Interviewer: The target is an LTXXQ motif family protein from Aquaspirillaceae.

Target sequence: MHGRMMGHMHAAMDPAKVDARLDKLKSALKLSNGQQAGWQRYADFVREQAKQHREQFDKMREQTPPTRAPERMERMSEHMQLRMKSMEAMKDETRRFYDTLTDTQKTAFDQAMPQPRHGKR

Starting minibinder: SEEEDARILEKMLEVFGDDIEYLALVAREFFGPASPERVERALAFFERRLSREEYEEVRREMLA

Predicted starting complex, target first:
């Protein structure tokens, strides 16, 4: 279950798309006053992760690829590691916020998240 | 080997599949210098697993 709830909210999105996804999710959750601080922490984290992903992408695109194969492999591995670390951190923050939700809110959260790719086995 | 390439492609899709622009850039950097045969297999891998629009973006970048 946990793996399906993460990864998509912050994926290298432009800020407007991230904000739109967060607004839609917040509206669906109908949060109580006591939940607002937890929401803000979650939303700020999602925005920060998306910003870092975009910066990493822009840096890679702007840099000249290394001319030697081992250096290209090393750079790809570095980008994969950064993204995997971000996915793990997003999983942790998502779990923290999710655990503050009621069962009804959890259902709304699950429905608002982008689905994993279809066709994978 | 083909099995190693398949594992790398699966990992790329897992890690970058949510952002097709990023996936395309990583795939180009890793497979772009490879033999035409390896590039063709990588494209077939993506064609089967991505939407048509997504696949064309990856293909365009990998063959650029």
């Amino acid at each position: 279950m946990h793996g399906r709830m993460m990864g998509h909210m912050h994926a290298a999105m432009d800020p407007a798309k991230v904000d739109a996804r967060l607004d839609k999710l917040k509206s669906a959750l109908k949060l109580s006053n006591g939940q607002q601080a937890g929401w803000q922490r979650y939303a700020d984290f999602v925005r920060e992760q998306a910003k870092q992903h975009r910066e990493q992408f822009d840096k890679m695109r702007e840099q000249t690829p290394p001319t030697r194969a081992p250096e290209r492999m090393e750079r790809m591995s570095e980008h994969m590691q950064l993204r995997m670390k971000s996915m793990e951190a997003m999983k942790d923050e998502t779990r923290r916020f999710y655990d503050t939700l009621t069962d009804t809110q959890k259902t709304a959260f699950d429905q608002a998240m982008p689905q994993p790719r279809h066709g994978k086995r | 080997s083909e099995e190693e390439d398949a594992r790398i492609l699966e990992k790329m899709l897992e890690v970058f599949g949510d952002d097709i622009e990023y996936l395309a850039l990583v795939a180009r950097e890793f497979f772009g210098p490879a033999s035409p045969e390896r590039v063709e297999r990588a494209l077939a891998f993506f064609e089967r697993r991505l939407s048509r629009e997504e696949y064309e973006e990856v293909r365009r970048e990998m063959l650029a």

All structures and binding effects here are computed predictions, not experimental measurements.

What does the binder mutation E29D do?

Designer: Predicted affinity is essentially unchanged, so the starting design remains the current lead. Like glutamate, aspartate in helix 2 lies against target M60 and P65 and forms a salt bridge with target R75, suggesting that either acid reaches far enough.

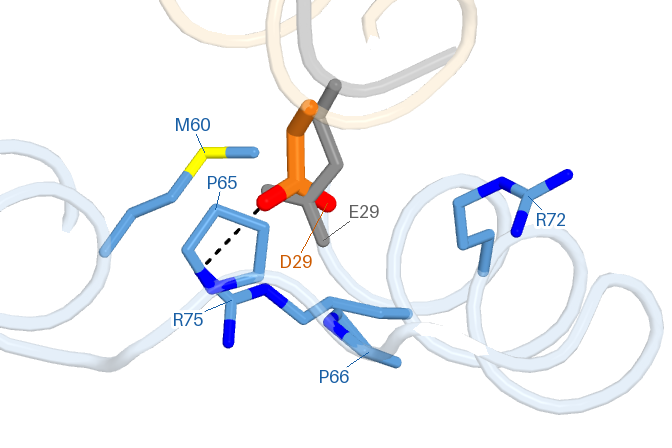
Binder E29D near target M60, P65 and R75, with the old side chain gray, the new one orange and target residues blue. Each close-up shows one of several predicted models, with close polar atoms joined by dashes; a bond that most other predictions lack is treated as absent in the text.

Interviewer: What about F16R, in helix 1?

Designer: It brings a large predicted loss and is dropped. Phenylalanine rests against target H79, M80 and R83, while the arginine variant cannot be placed reliably. A positive charge probably fits poorly beside that methionine and arginine.

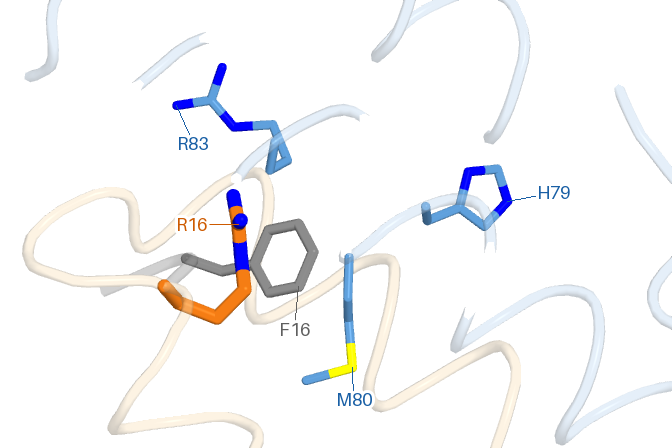
Binder F16R with target H79, M80 and R83.

Interviewer: And M12K, in the same helix?

Designer: Predicted affinity decreases sharply, so methionine stays. It meets target M76 and M80, whereas lysine leaves the binding arrangement uncertain. The likely cost is burying a charge against nonpolar side chains.

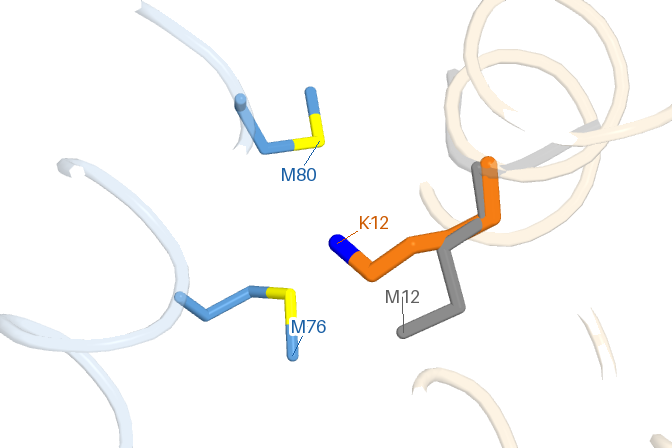
Binder M12K with target M76 and M80.

Interviewer: How does L25E/E54Y fare?

Designer: It ranks lower, and neither mutation is kept. In helix 2, L25 contacts target F57, M60 and R61; glutamate adds a salt bridge to R61 but loses F57. In helix 4, tyrosine reduces E54's salt bridge with target R117 to a glancing contact. The binder also shifts, and either mutation could be responsible.

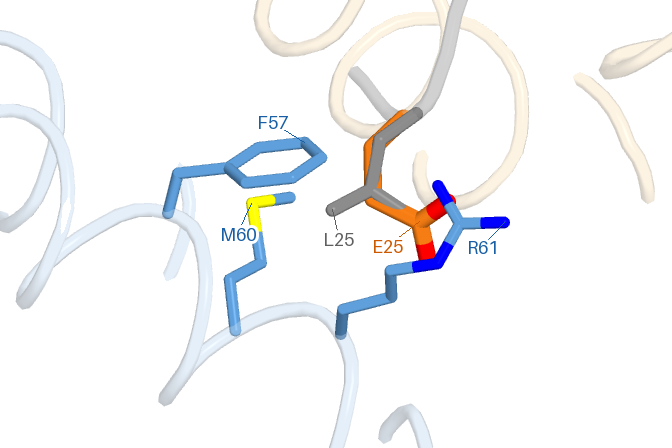
Binder L25E with target F57, M60 and R61.

Interviewer: What happens with F16W?

Designer: It scores about level with the current lead and is not adopted. Tryptophan keeps target H79 and M80 but loses R83, and binder M12 loses target M80. The larger ring seems tolerated without adding anything.

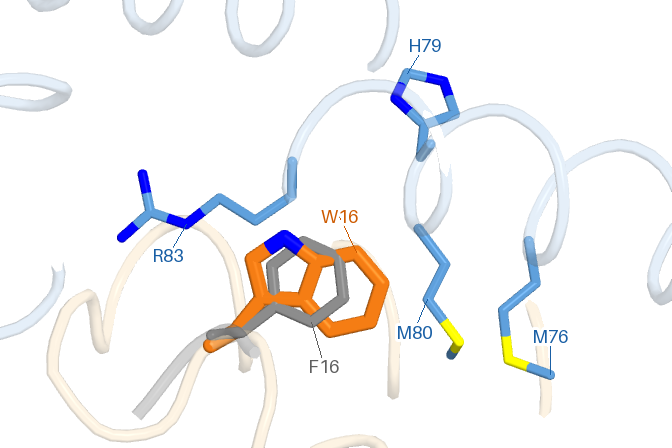
Binder F16W with target M76, H79, M80 and R83.

Interviewer: And F16L?

Designer: The ranking hardly moves, so F16 stays. Leucine keeps target M80 and R83 but gives up H79, while binder Y22 settles against target Q56 and H79, and binder V15 reaches target M87. Nonpolar bulk may matter more here than an aromatic ring.

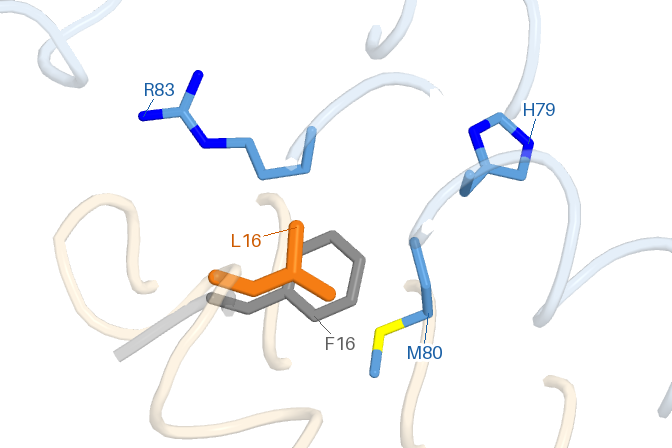
Binder F16L with target H79, M80 and R83.

Interviewer: What does R49H do in helix 3?

Designer: It gives a predicted gain and becomes the current lead. Arginine only grazes target R117, and histidine only grazes target H118, so direct contacts explain little. The effect may be indirect: binder D19 now meets target M13, and binder Y22 meets target Q56.

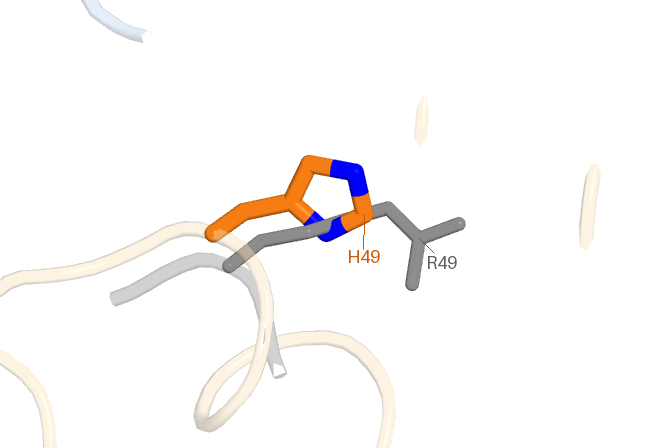
Binder R49H, with no target residue close enough to be drawn.

Interviewer: How about D19V, in the loop after helix 1?

Designer: It scores far below the current lead and is discarded. Aspartate sits against target A11 and M13, but with valine no dependable complex emerges. Although those neighbours are nonpolar, the loop may need aspartate's charge or backbone preferences.

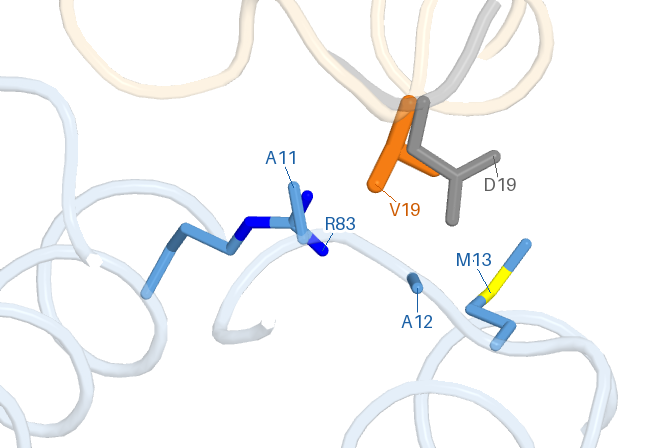
Binder D19V laid onto the earlier design's pose, with target A11, A12, M13 and R83.

Interviewer: What comes of E29H?

Designer: Predicted affinity increases, and H29 is carried forward. Histidine retains target M60 and P65, replaces the salt bridge to R75 with a hydrogen bond, and also rests against target Q63 and R75. Binder F30 gains a backbone hydrogen bond to target R72. The ring's broader fit plausibly outweighs the lost charge pair.

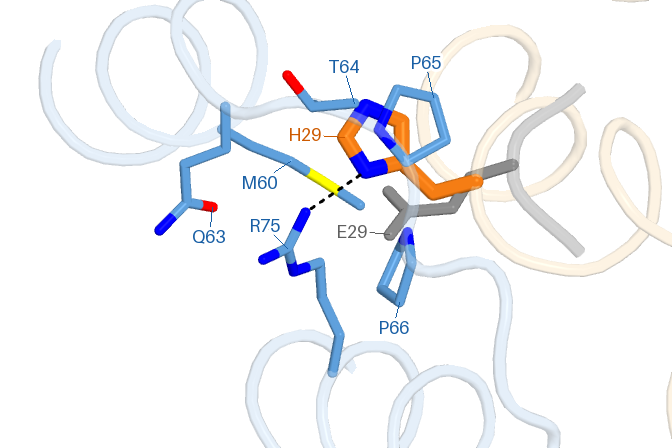
Binder E29H with target M60, Q63, P65 and R75.

Interviewer: And the trial with F16Y/H49N?

Designer: It ranks far lower, so both are dropped. Y16 keeps target M80 and R83 and hydrogen-bonds to the backbone of target H79, while binder Y22 loses its hydrogen bond and packing with H79. Binder position 49 stays marginal, brushing target R121. The new hydroxyl may disturb Y22, but neither mutation is tested alone.

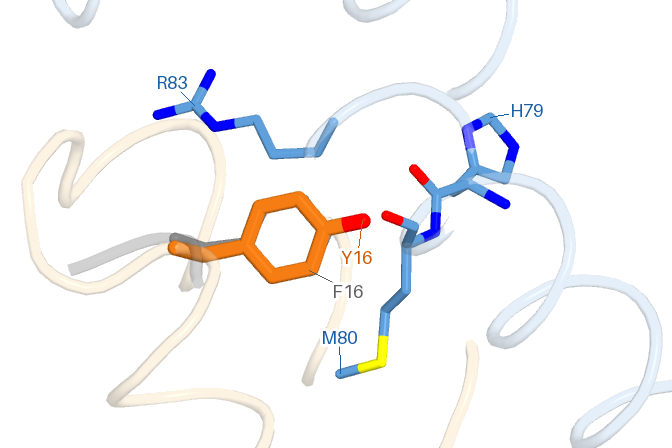
Binder F16Y with target H79, M80 and R83.

Interviewer: What is the result of L50D/E53A?

Designer: A large predicted loss, and the pair is set aside. L50, in a binder loop, only skims target R117, and aspartate has no lasting target contact. Neither does position 53 in helix 4, before or after. The binder shifts, perhaps because its own structure is disturbed, but the contacts do not explain the loss.

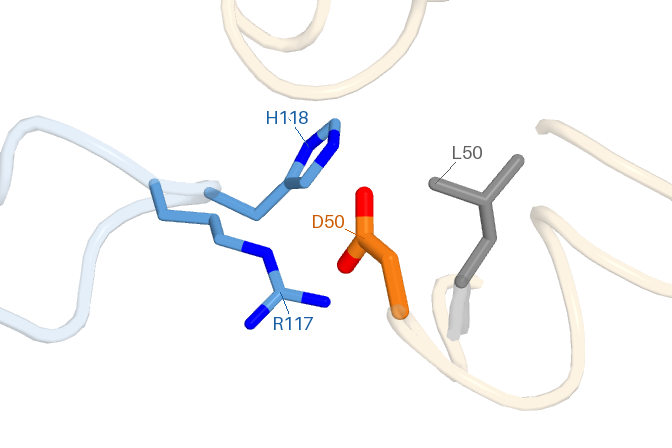
Binder L50D with target R117 and H118.

Interviewer: What about R28K, in helix 2?

Designer: Predicted affinity holds steady, and R28 stays. Both side chains are positive and make only faint contact with target P65, consistent with a peripheral position.

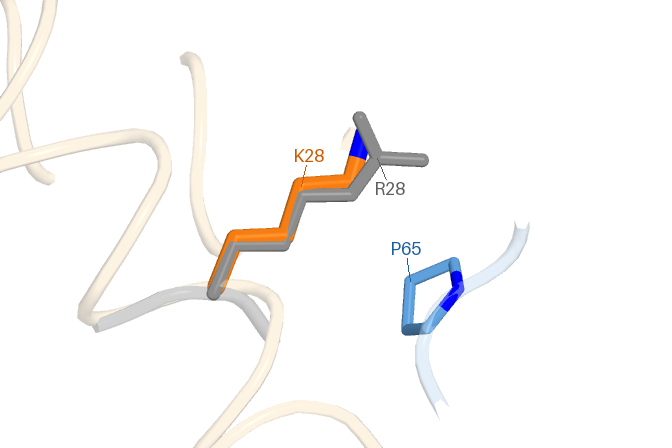
Binder R28K with target P65.

Interviewer: How does D18A/V26L do?

Designer: It scores above the current lead and replaces it. In helix 2, valine touches target M60, while the longer leucine also reaches M76 and H79, probably filling that surface better. In the loop, alanine gives up D18's contacts with target M5 and A11 and its salt bridge to target R83, which binder D19 takes over. This trial alone cannot divide the credit.

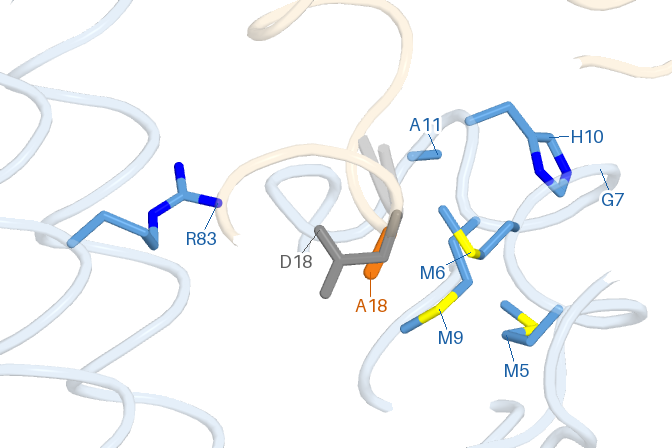
Binder D18A with target M5, A11 and R83.

Interviewer: What happens with A18D alone?

Designer: It ranks about the same, so A18 remains. Alanine grazes target A12, aspartate grazes target R117, and binder G17 gains a backbone hydrogen bond to R117. Since restoring aspartate makes little difference, V26L probably accounts for the preceding predicted gain.

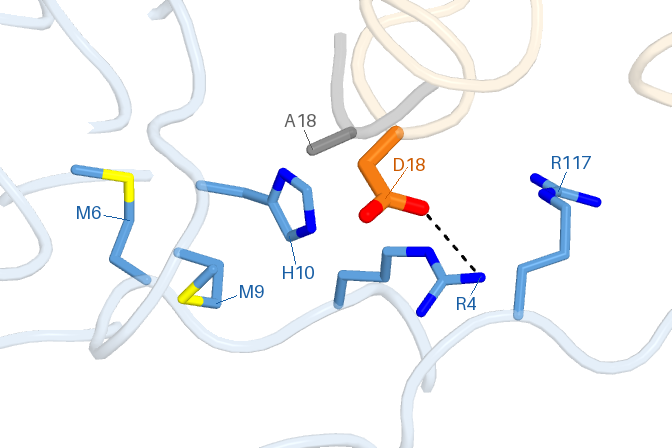
Binder A18D with target M6, M9, H10 and R117.

Interviewer: And M12W/A18D?

Designer: Predicted affinity decreases, and neither is kept. Tryptophan contacts target M76 as methionine does, while D18 meets target G7 and H8 and hydrogen-bonds to the H8 backbone. Binder P33 loses target P66. Because A18D alone is neutral, tryptophan is the likelier cause, perhaps through its bulk.

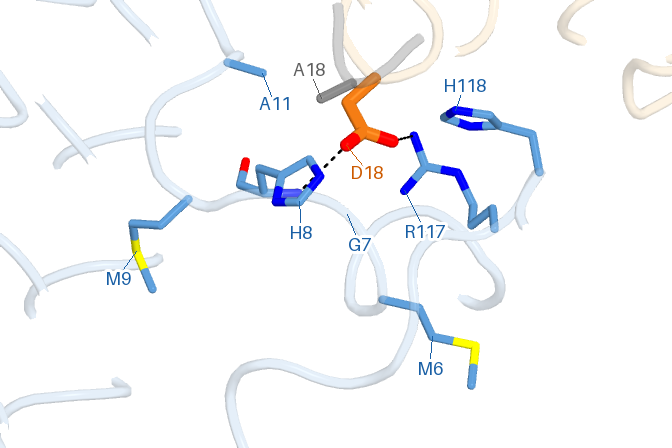
Binder A18D with target G7, H8 and R117.

Interviewer: What does E21Q/L25F do in helix 2?

Designer: It ranks much lower and is rejected. E21 lies against target F57, whereas glutamine only brushes F57 and M13. F25 keeps leucine's target partners, F57, M60 and R61, but binder H29 loses target M60 and Q63. The ring may crowd H29, though the lost charge could also matter.

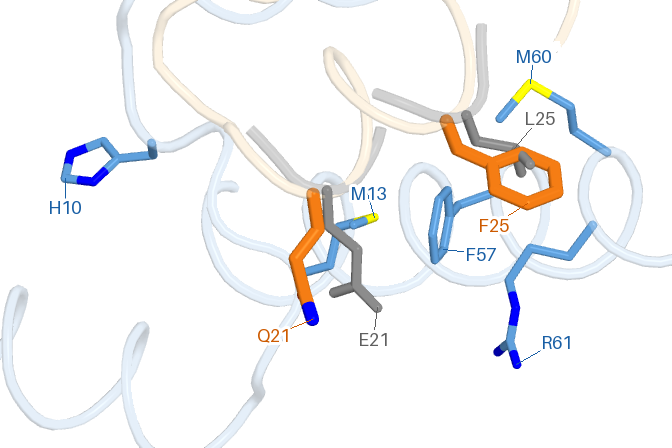
Binder E21Q/L25F with target M13, F57, M60 and R61.

Interviewer: How about H29S?

Designer: That is a predicted loss, so histidine stays. Serine preserves the hydrogen bond to target R75 but loses the packing against M60, Q63, P65 and R75. The hydrogen bond alone appears insufficient.

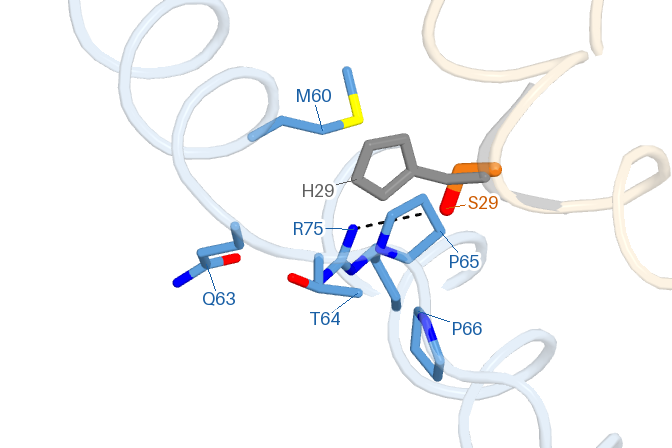
Binder H29S with target M60, Q63, P65 and R75.

Interviewer: And I20L, in helix 2?

Designer: There is no clear predicted change, and I20 is retained. Neither side chain makes a persistent target contact. Binder E21 gains a salt bridge to target R61, and target M76 exchanges its contact with binder L26 for one with binder I8.

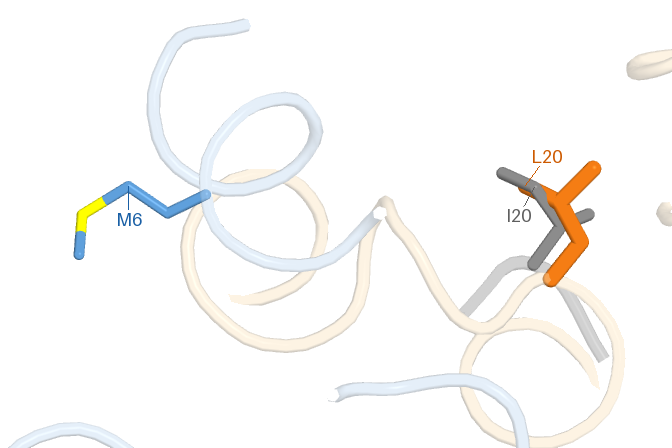
Binder I20L with target M6.

Interviewer: Which design ranks highest overall?

Designer: The one carrying D18A/V26L/E29H/R49H. It scores far above the start, and its interface is predicted with confidence.

Final sequence: SEEEDARILEKMLEVFGADIEYLALLARHFFGPASPERVERALAFFERHLSREEYEEVRREMLA

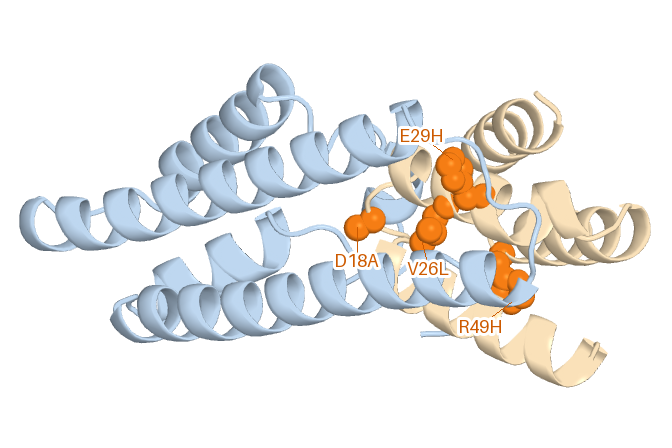
The whole final complex, with the target pale blue, the binder pale orange and side chains that differ from the start as orange spheres.

Interviewer: What does this target want from a binder?

Designer: The predictions favor well-fitted nonpolar side chains over its methionine-rich helices. In binder helix 1, K11, M12, V15 and F16 cover the patch around target M76, M80 and M84. Methionine is preferred to lysine, and probably tryptophan, at position 12. Position 16 accepts phenylalanine, leucine or tryptophan, but not arginine.

In binder helix 2, leucine appears best at 26, spanning target M60, M76 and H79. Histidine at 29, which combines packing with a hydrogen bond to target R75, is favored over glutamate or serine. Binder Y22 and F30 also carry the modelled interface, though neither is varied, and binder L25 covers target F57, M60 and R61.

Around that core, the predictions favor aspartate over valine at binder position 19, near target R83, and histidine over arginine at 49, for unclear reasons. Binder positions 18, 20 and 28 tolerate the single mutations tried. The pairs to avoid are L25E/E54Y, E21Q/L25F, F16Y/H49N and L50D/E53A, although none of their predicted losses can be assigned to one mutation.